# Fitting a nanobody to a charged helical surface

How does a binder grip a surface crowded with charge? Charged side chains are comfortable in water, so covering them means supplying polar partners while finding carbon to pack against. The site here, on a DUF1801 domain-containing protein from Bacillales, mixes acidic, basic and hydrophobic residues across helices and an adjoining loop.

Target sequence: MNQQVTDYIQNITNESQVEVCKRIRQLIHENIPNVEEQVKYKQAFYSILGKQVCVYFPAKDWINVTLFQAANLEAPAGFFEKSDHADRKTIKIRNGKEFDFDVLAGLFKKLGEAQ

Starting nanobody: EVQLVESGGGVVQPGGSLRLSCAASGFSLSFYGMHWVRQAPGKGPEWVSSISSLGRITLYADSVKGRFTISRDNSKNTLYLQMNSLRPEDTALYYCARTSSFDPAYARNLSLFRYSSQGTLVTVSS

All structures and binding outcomes here are computed predictions, not measurements. Numbering is sequential along each chain and follows no antibody scheme. Mutations are always in the binder, and each mutant is compared with the template, the best design so far.

## F31P and S101R

Would the binder bind better or worse after F31->P and S101->R?

Prediction: Far worse, apparently. In the template, F31 lies against target E19, R23 and F101 and has a backbone hydrogen bond with R23, while S101 only grazes the target. The mutant has no reliable placement. Losing the ring could be responsible, but so could adding a long arginine.

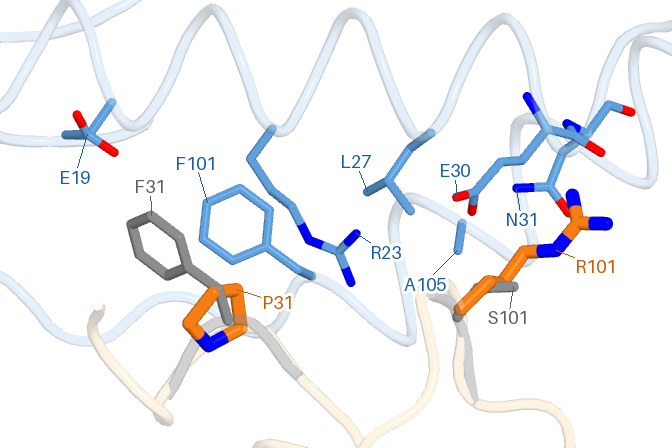
F31->P and S101->R overlaid on the template's pose near target E19, R23, E30 and F101, with old side chains gray, new ones orange and target residues blue. Each close-up shows one of several predicted models, with close polar atoms joined by dashes; a bond that most other predictions lack is treated as absent in the text.

## L54N

In which direction, if any, does L54->N move binding?

Prediction: Sharply downward. Binder L54 rests against target E98 and D100, and with asparagine no convincing complex emerges. The two side chains are similar in size, which suggests that this acidic loop offers useful nonpolar contact through its carbon atoms.

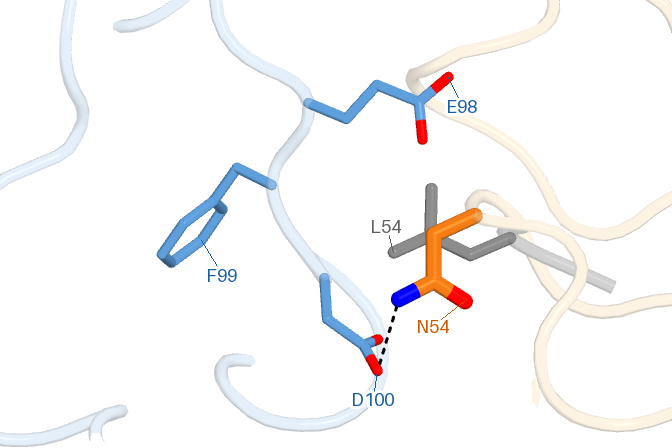
L54->N beside target E98, F99 and D100.

## F31Y and S101R

Does the mutant with F31->Y and S101->R hold onto the target as well as before?

Prediction: No, it holds on less well, and its position is uncertain. Tyrosine adds a hydroxyl to the ring that sits among target E19, R23 and F101. The loss is smaller than with proline alongside the same arginine, so tyrosine appears the milder replacement, perhaps because it remains aromatic.

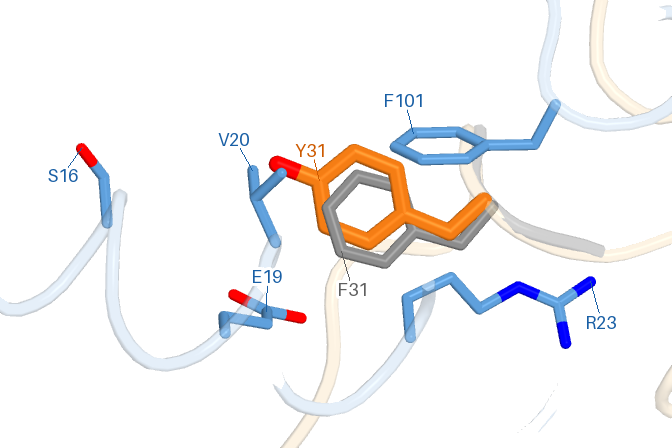
F31->Y among target E19, V20, R23 and F101.

## F102S

Is binding better or worse after F102->S?

Prediction: Much worse. Binder F102 leans on target D102, and the serine mutant finds no dependable fit. A small polar group probably cannot replace the ring's broad surface.

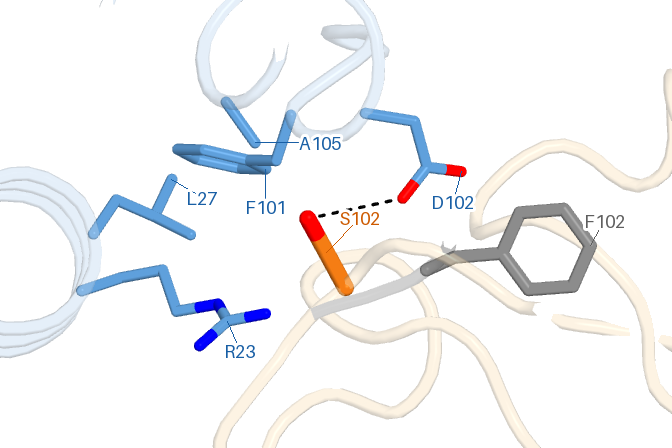
F102->S near target L27, F101, D102 and A105.

## S100G

Which way does binding shift with S100->G?

Prediction: Strongly upward, and this mutant becomes the template. Glycine gives up serine's hydrogen bond to target E30 but keeps the backbone bond with R23. Elsewhere, binder R56 gains a salt bridge to target E98, and binder S101 a hydrogen bond to target N31. Removing the serine may let the interface settle differently, repaying the lost bond.

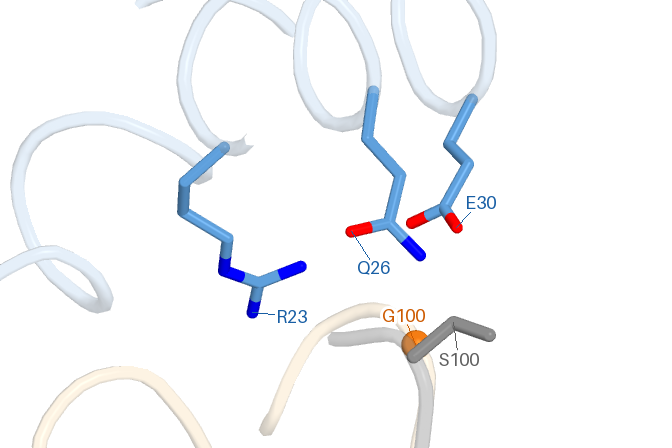
S100->G beside target R23, Q26 and E30.

## L54I, G100L and R114K

Is the grip as good with L54->I, G100->L and R114->K?

Prediction: No, it is far weaker. I54 still meets target E98 and D100, L100 keeps the R23 bond and adds packing against E30, and neither residue at binder position 114 makes lasting contact. However, binder S28 loses its hydrogen bonds to target E19, and binder R56 its bridge to target E98. The cost seems to fall away from the mutated positions, and no single mutation can be blamed.

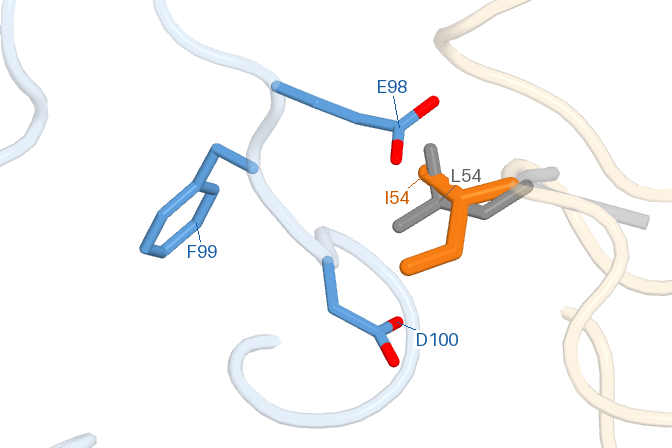
L54->I against target E98, F99 and D100.

## F102R

After F102->R, would the nanobody bind more tightly or more loosely?

Prediction: Far more loosely, it seems. Arginine looks like a natural partner for target D102, which the phenylalanine touches, yet no trustworthy bound arrangement results. An opposite charge apparently does not make up for the ring.

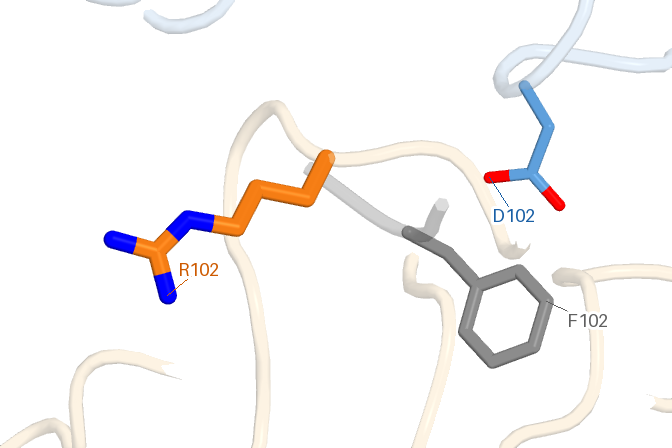
F102->R next to target D102.

## S28I and G100P

What is the direction of any change with S28->I and G100->P?

Prediction: Downward, binding deteriorates. I28 trades serine's hydrogen bonds to target E19 for packing. P100 retains the backbone bond with target R23 and adds contact with E30. The lost polar bonds or proline's constrained backbone could explain the decline, and this pair cannot separate them.

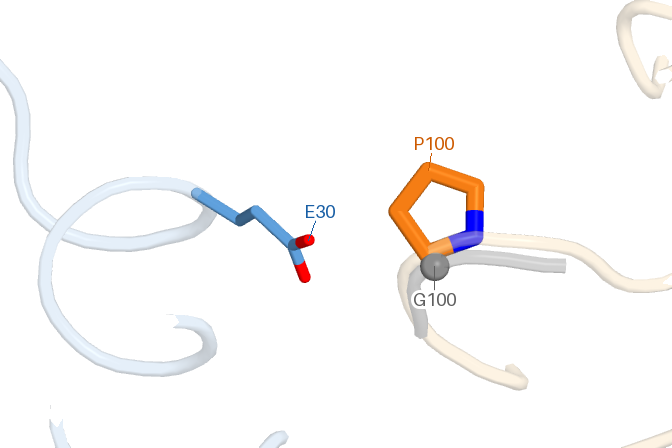
G100->P beside target E30.

## S52H and S101T

Does the binder hold on as well after S52->H and S101->T?

Prediction: No, much less well. In the template, S52 brushes target D102, while S101 hydrogen-bonds to target E30 and N31. Both replacements add bulk, but the mutant's placement is too uncertain to show whether either crowds the interface.

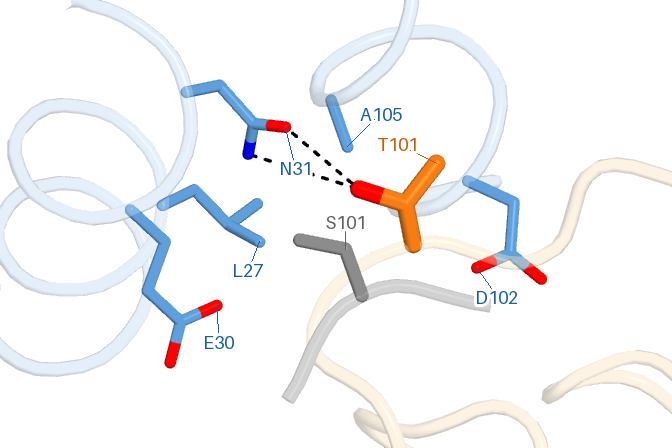
S101->T near target L27, E30 and N31.

## D103W

Would the binder do better or worse with D103->W?

Prediction: Much worse. Binder D103 forms a salt bridge with target K109. Tryptophan is large and neutral, and the mutant has no clear docking position, plausibly because that charge pair is gone.

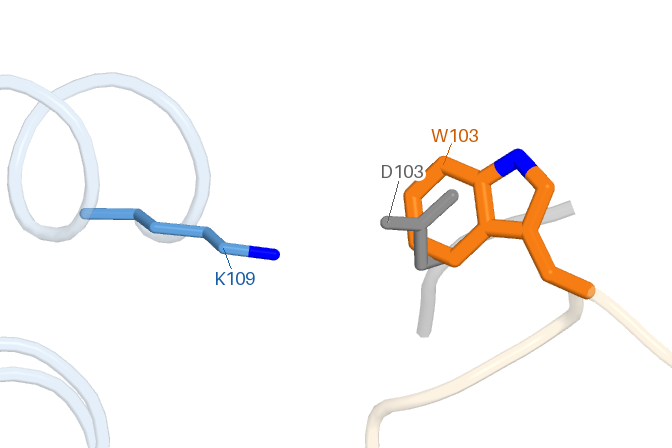
D103->W superimposed on the template's pose beside target K109.

## S101G

For the S101->G mutant, which way does binding go?

Prediction: Steeply downward. Binder S101 hydrogen-bonds to target E30 and N31, and without it the complex is poorly defined. Glycine removes the hydroxyl and loosens the backbone, and either may matter. The same swap that helps at the neighboring position is costly here.

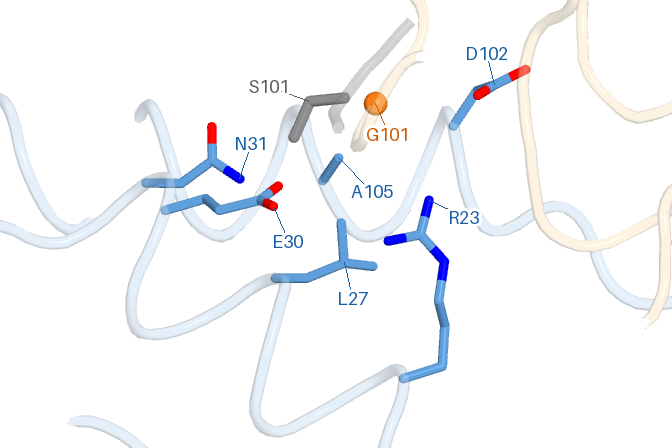
S101->G near target R23, L27, E30 and N31.

## F27N, F31W and Y32E

Is the target held as firmly after F27->N, F31->W and Y32->E?

Prediction: No, far less firmly, with no settled pose. Template F27 only skims target E19, but F31 nestles among target E19, V20, R23 and F101, and binder Y32 lies on target R23 while hydrogen-bonding to Q26. Enlarging one ring and replacing its neighbor with an acid may disrupt the packing around R23, though the effects are entangled.

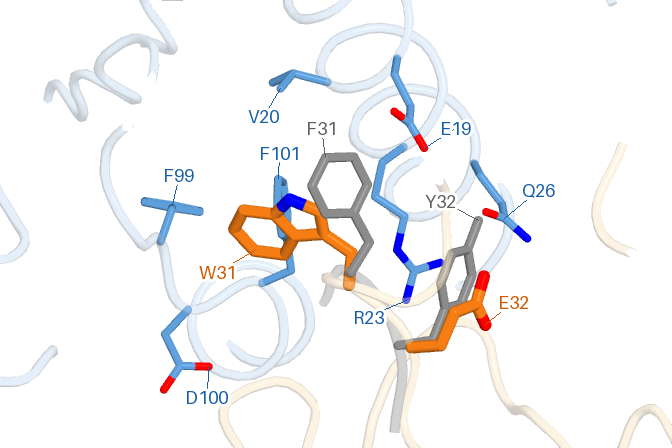
F31->W and Y32->E laid onto the template's pose near target E19, V20, R23, Q26 and F101.

## F27K, Y32W and S52R

Would the binder fare better or worse with F27->K, Y32->W and S52->R?

Prediction: Far worse. Lysine and arginine put positive charges at positions that lightly touch target E19 and D102, yet no reliable complex forms in the model. Tryptophan may be unable to reproduce tyrosine's contacts with target R23 and Q26, but any of these mutations could contribute.

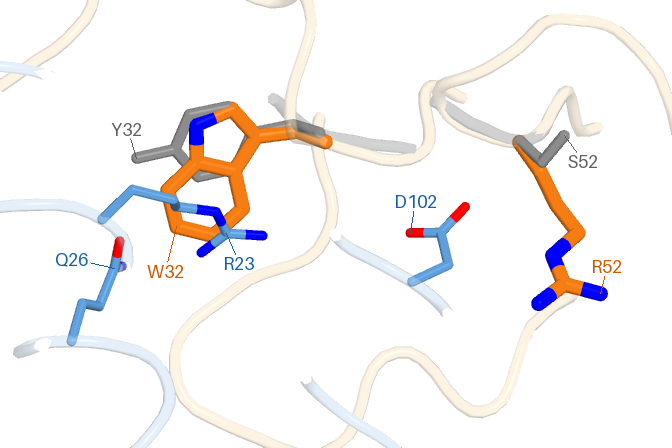
Y32->W and S52->R overlaid on the template's pose near target R23, Q26 and D102.

## F102Y

Does F102->Y move binding up, down or not at all?

Prediction: Down, by a wide margin. Only a hydroxyl is added to the ring that touches target D102, yet the binder can no longer be placed with confidence. That contact alone does not explain such sensitivity. Serine, arginine and tyrosine are all more polar than phenylalanine, hinting that this position needs a nonpolar side chain.

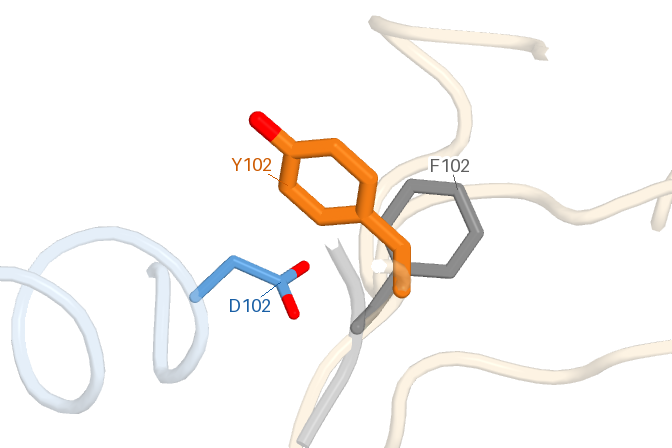
F102->Y next to target D102.

## S28N and Y32Q

Does the hold stay as strong with S28->N and Y32->Q?

Prediction: No, it weakens greatly. N28 loses serine's hydrogen bonds to target E19 and finds no steady partner. Q32 only grazes target R23, where tyrosine packs against it and bonds to Q26. Both amides can form hydrogen bonds, but they seem to lack the geometry for them here.

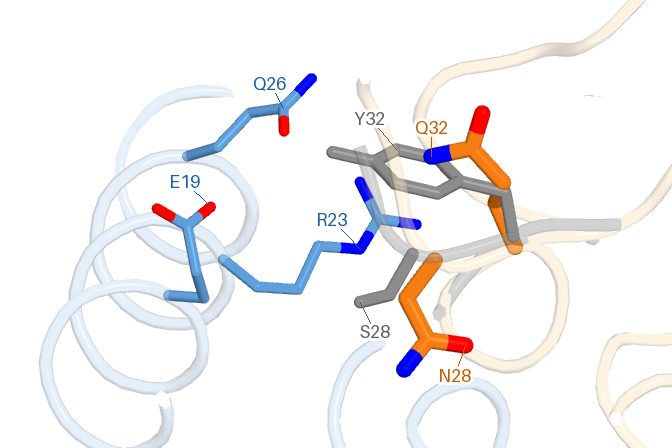
Y32->Q and S28->N near target E19, R23 and Q26.

## S101Y

Should we expect better or worse binding from S101->Y?

Prediction: Much worse, with no credible bound position. Tyrosine keeps a hydroxyl but carries it much farther from the backbone, probably too far to reproduce serine's bonds to target E30 and N31.

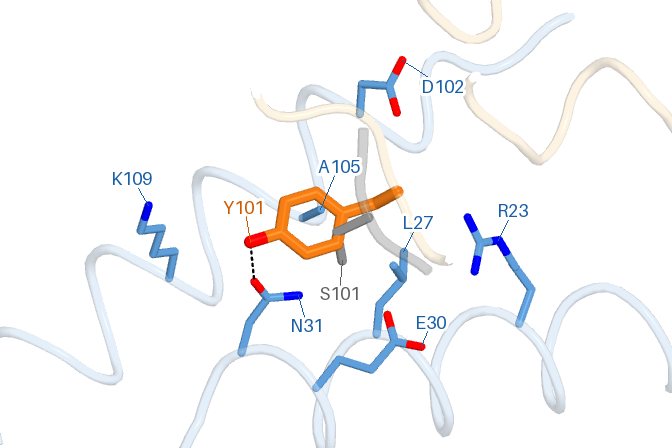
S101->Y among target L27, E30, N31, A105 and K109.

## S28I and R56K

In which direction do S28->I and R56->K take binding?

Prediction: Upward, and both mutations enter the template. I28 again replaces hydrogen bonds to target E19 with packing. K56 keeps arginine's salt bridge to target D100 but not the one to E98. These contacts do not readily explain a gain. Since S28->I also appears in a mutant predicted to bind worse, its own effect remains open.

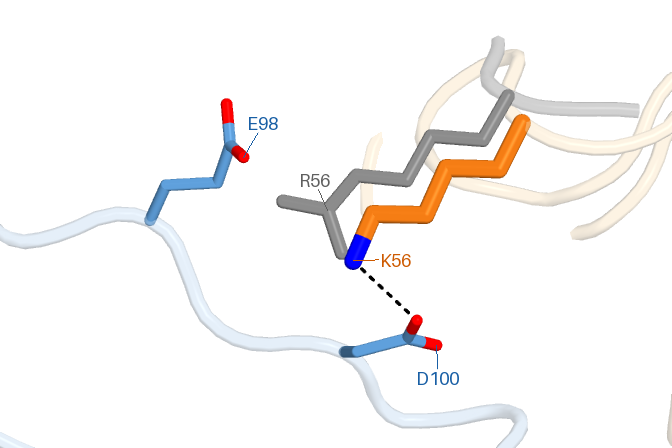
R56->K beside target E98 and D100.

## I28T, G100I and S101T

Does the binder hold on as well with I28->T, G100->I and S101->T?

Prediction: Yes, and even better, so this becomes the template. T28 restores hydrogen bonding to target E19. I100 keeps the backbone bond with target R23 and adds packing against Q26 and E30. T101 both bonds to and rests on target N31, replacing serine's backbone bond with E30. These branched side chains may fill space while preserving polar contacts, but the credit belongs to the combination.

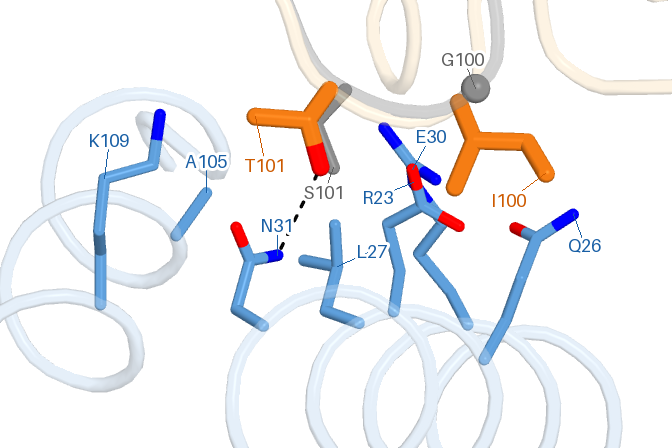
S101->T and G100->I near target R23, Q26, E30 and N31.

## What this target wants from a binder

That last mutant is the best overall, with a confidently modelled interface and far better predicted binding than the start. Its net mutations are S28->T, R56->K, S100->I and S101->T.

Final nanobody: EVQLVESGGGVVQPGGSLRLSCAASGFTLSFYGMHWVRQAPGKGPEWVSSISSLGKITLYADSVKGRFTISRDNSKNTLYLQMNSLRPEDTALYYCARTITFDPAYARNLSLFRYSSQGTLVTVSS

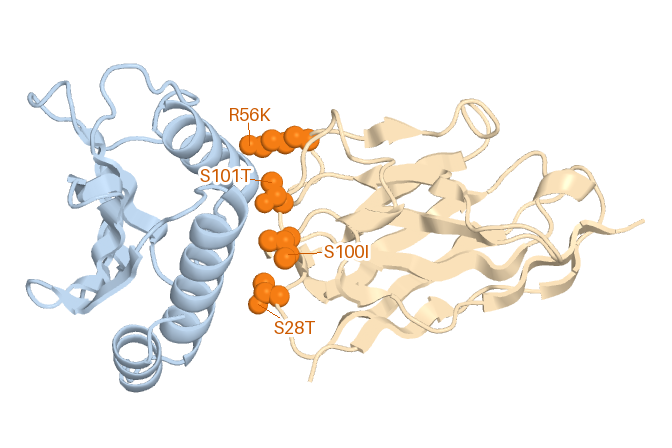
The whole final complex, with the target pale blue, the binder pale orange and side chains that differ from the start as orange spheres.

The predictions favor an aromatic pair, binder F31 and Y32, around target R23, with T28 bonding to target E19 nearby. At the target's acidic loop, they favor leucine at binder position 54 and a positive charge at 56 facing target D100. Binder S53 hydrogen-bonds to target D102, though it is never varied, and an acid at binder position 103 pairs with target K109.

Binder position 100 keeps its backbone bond with target R23 through every substitution. Glycine is favored over serine there, and isoleucine does well in combination, whereas leucine and proline appear only in mutants predicted to bind worse. Binder position 101 seems to suit a small hydroxyl-bearing residue within reach of target N31. Phenylalanine remains favored at binder position 102, although it is not among the final design's main contacts.

The predictions argue against polar replacements for binder L54 or F102, glycine or large side chains at 101, and giving up the acid at 103. They also discourage adding a positive charge merely because a target acid lies close by: on this surface, shape and packing appear to matter as much as charge.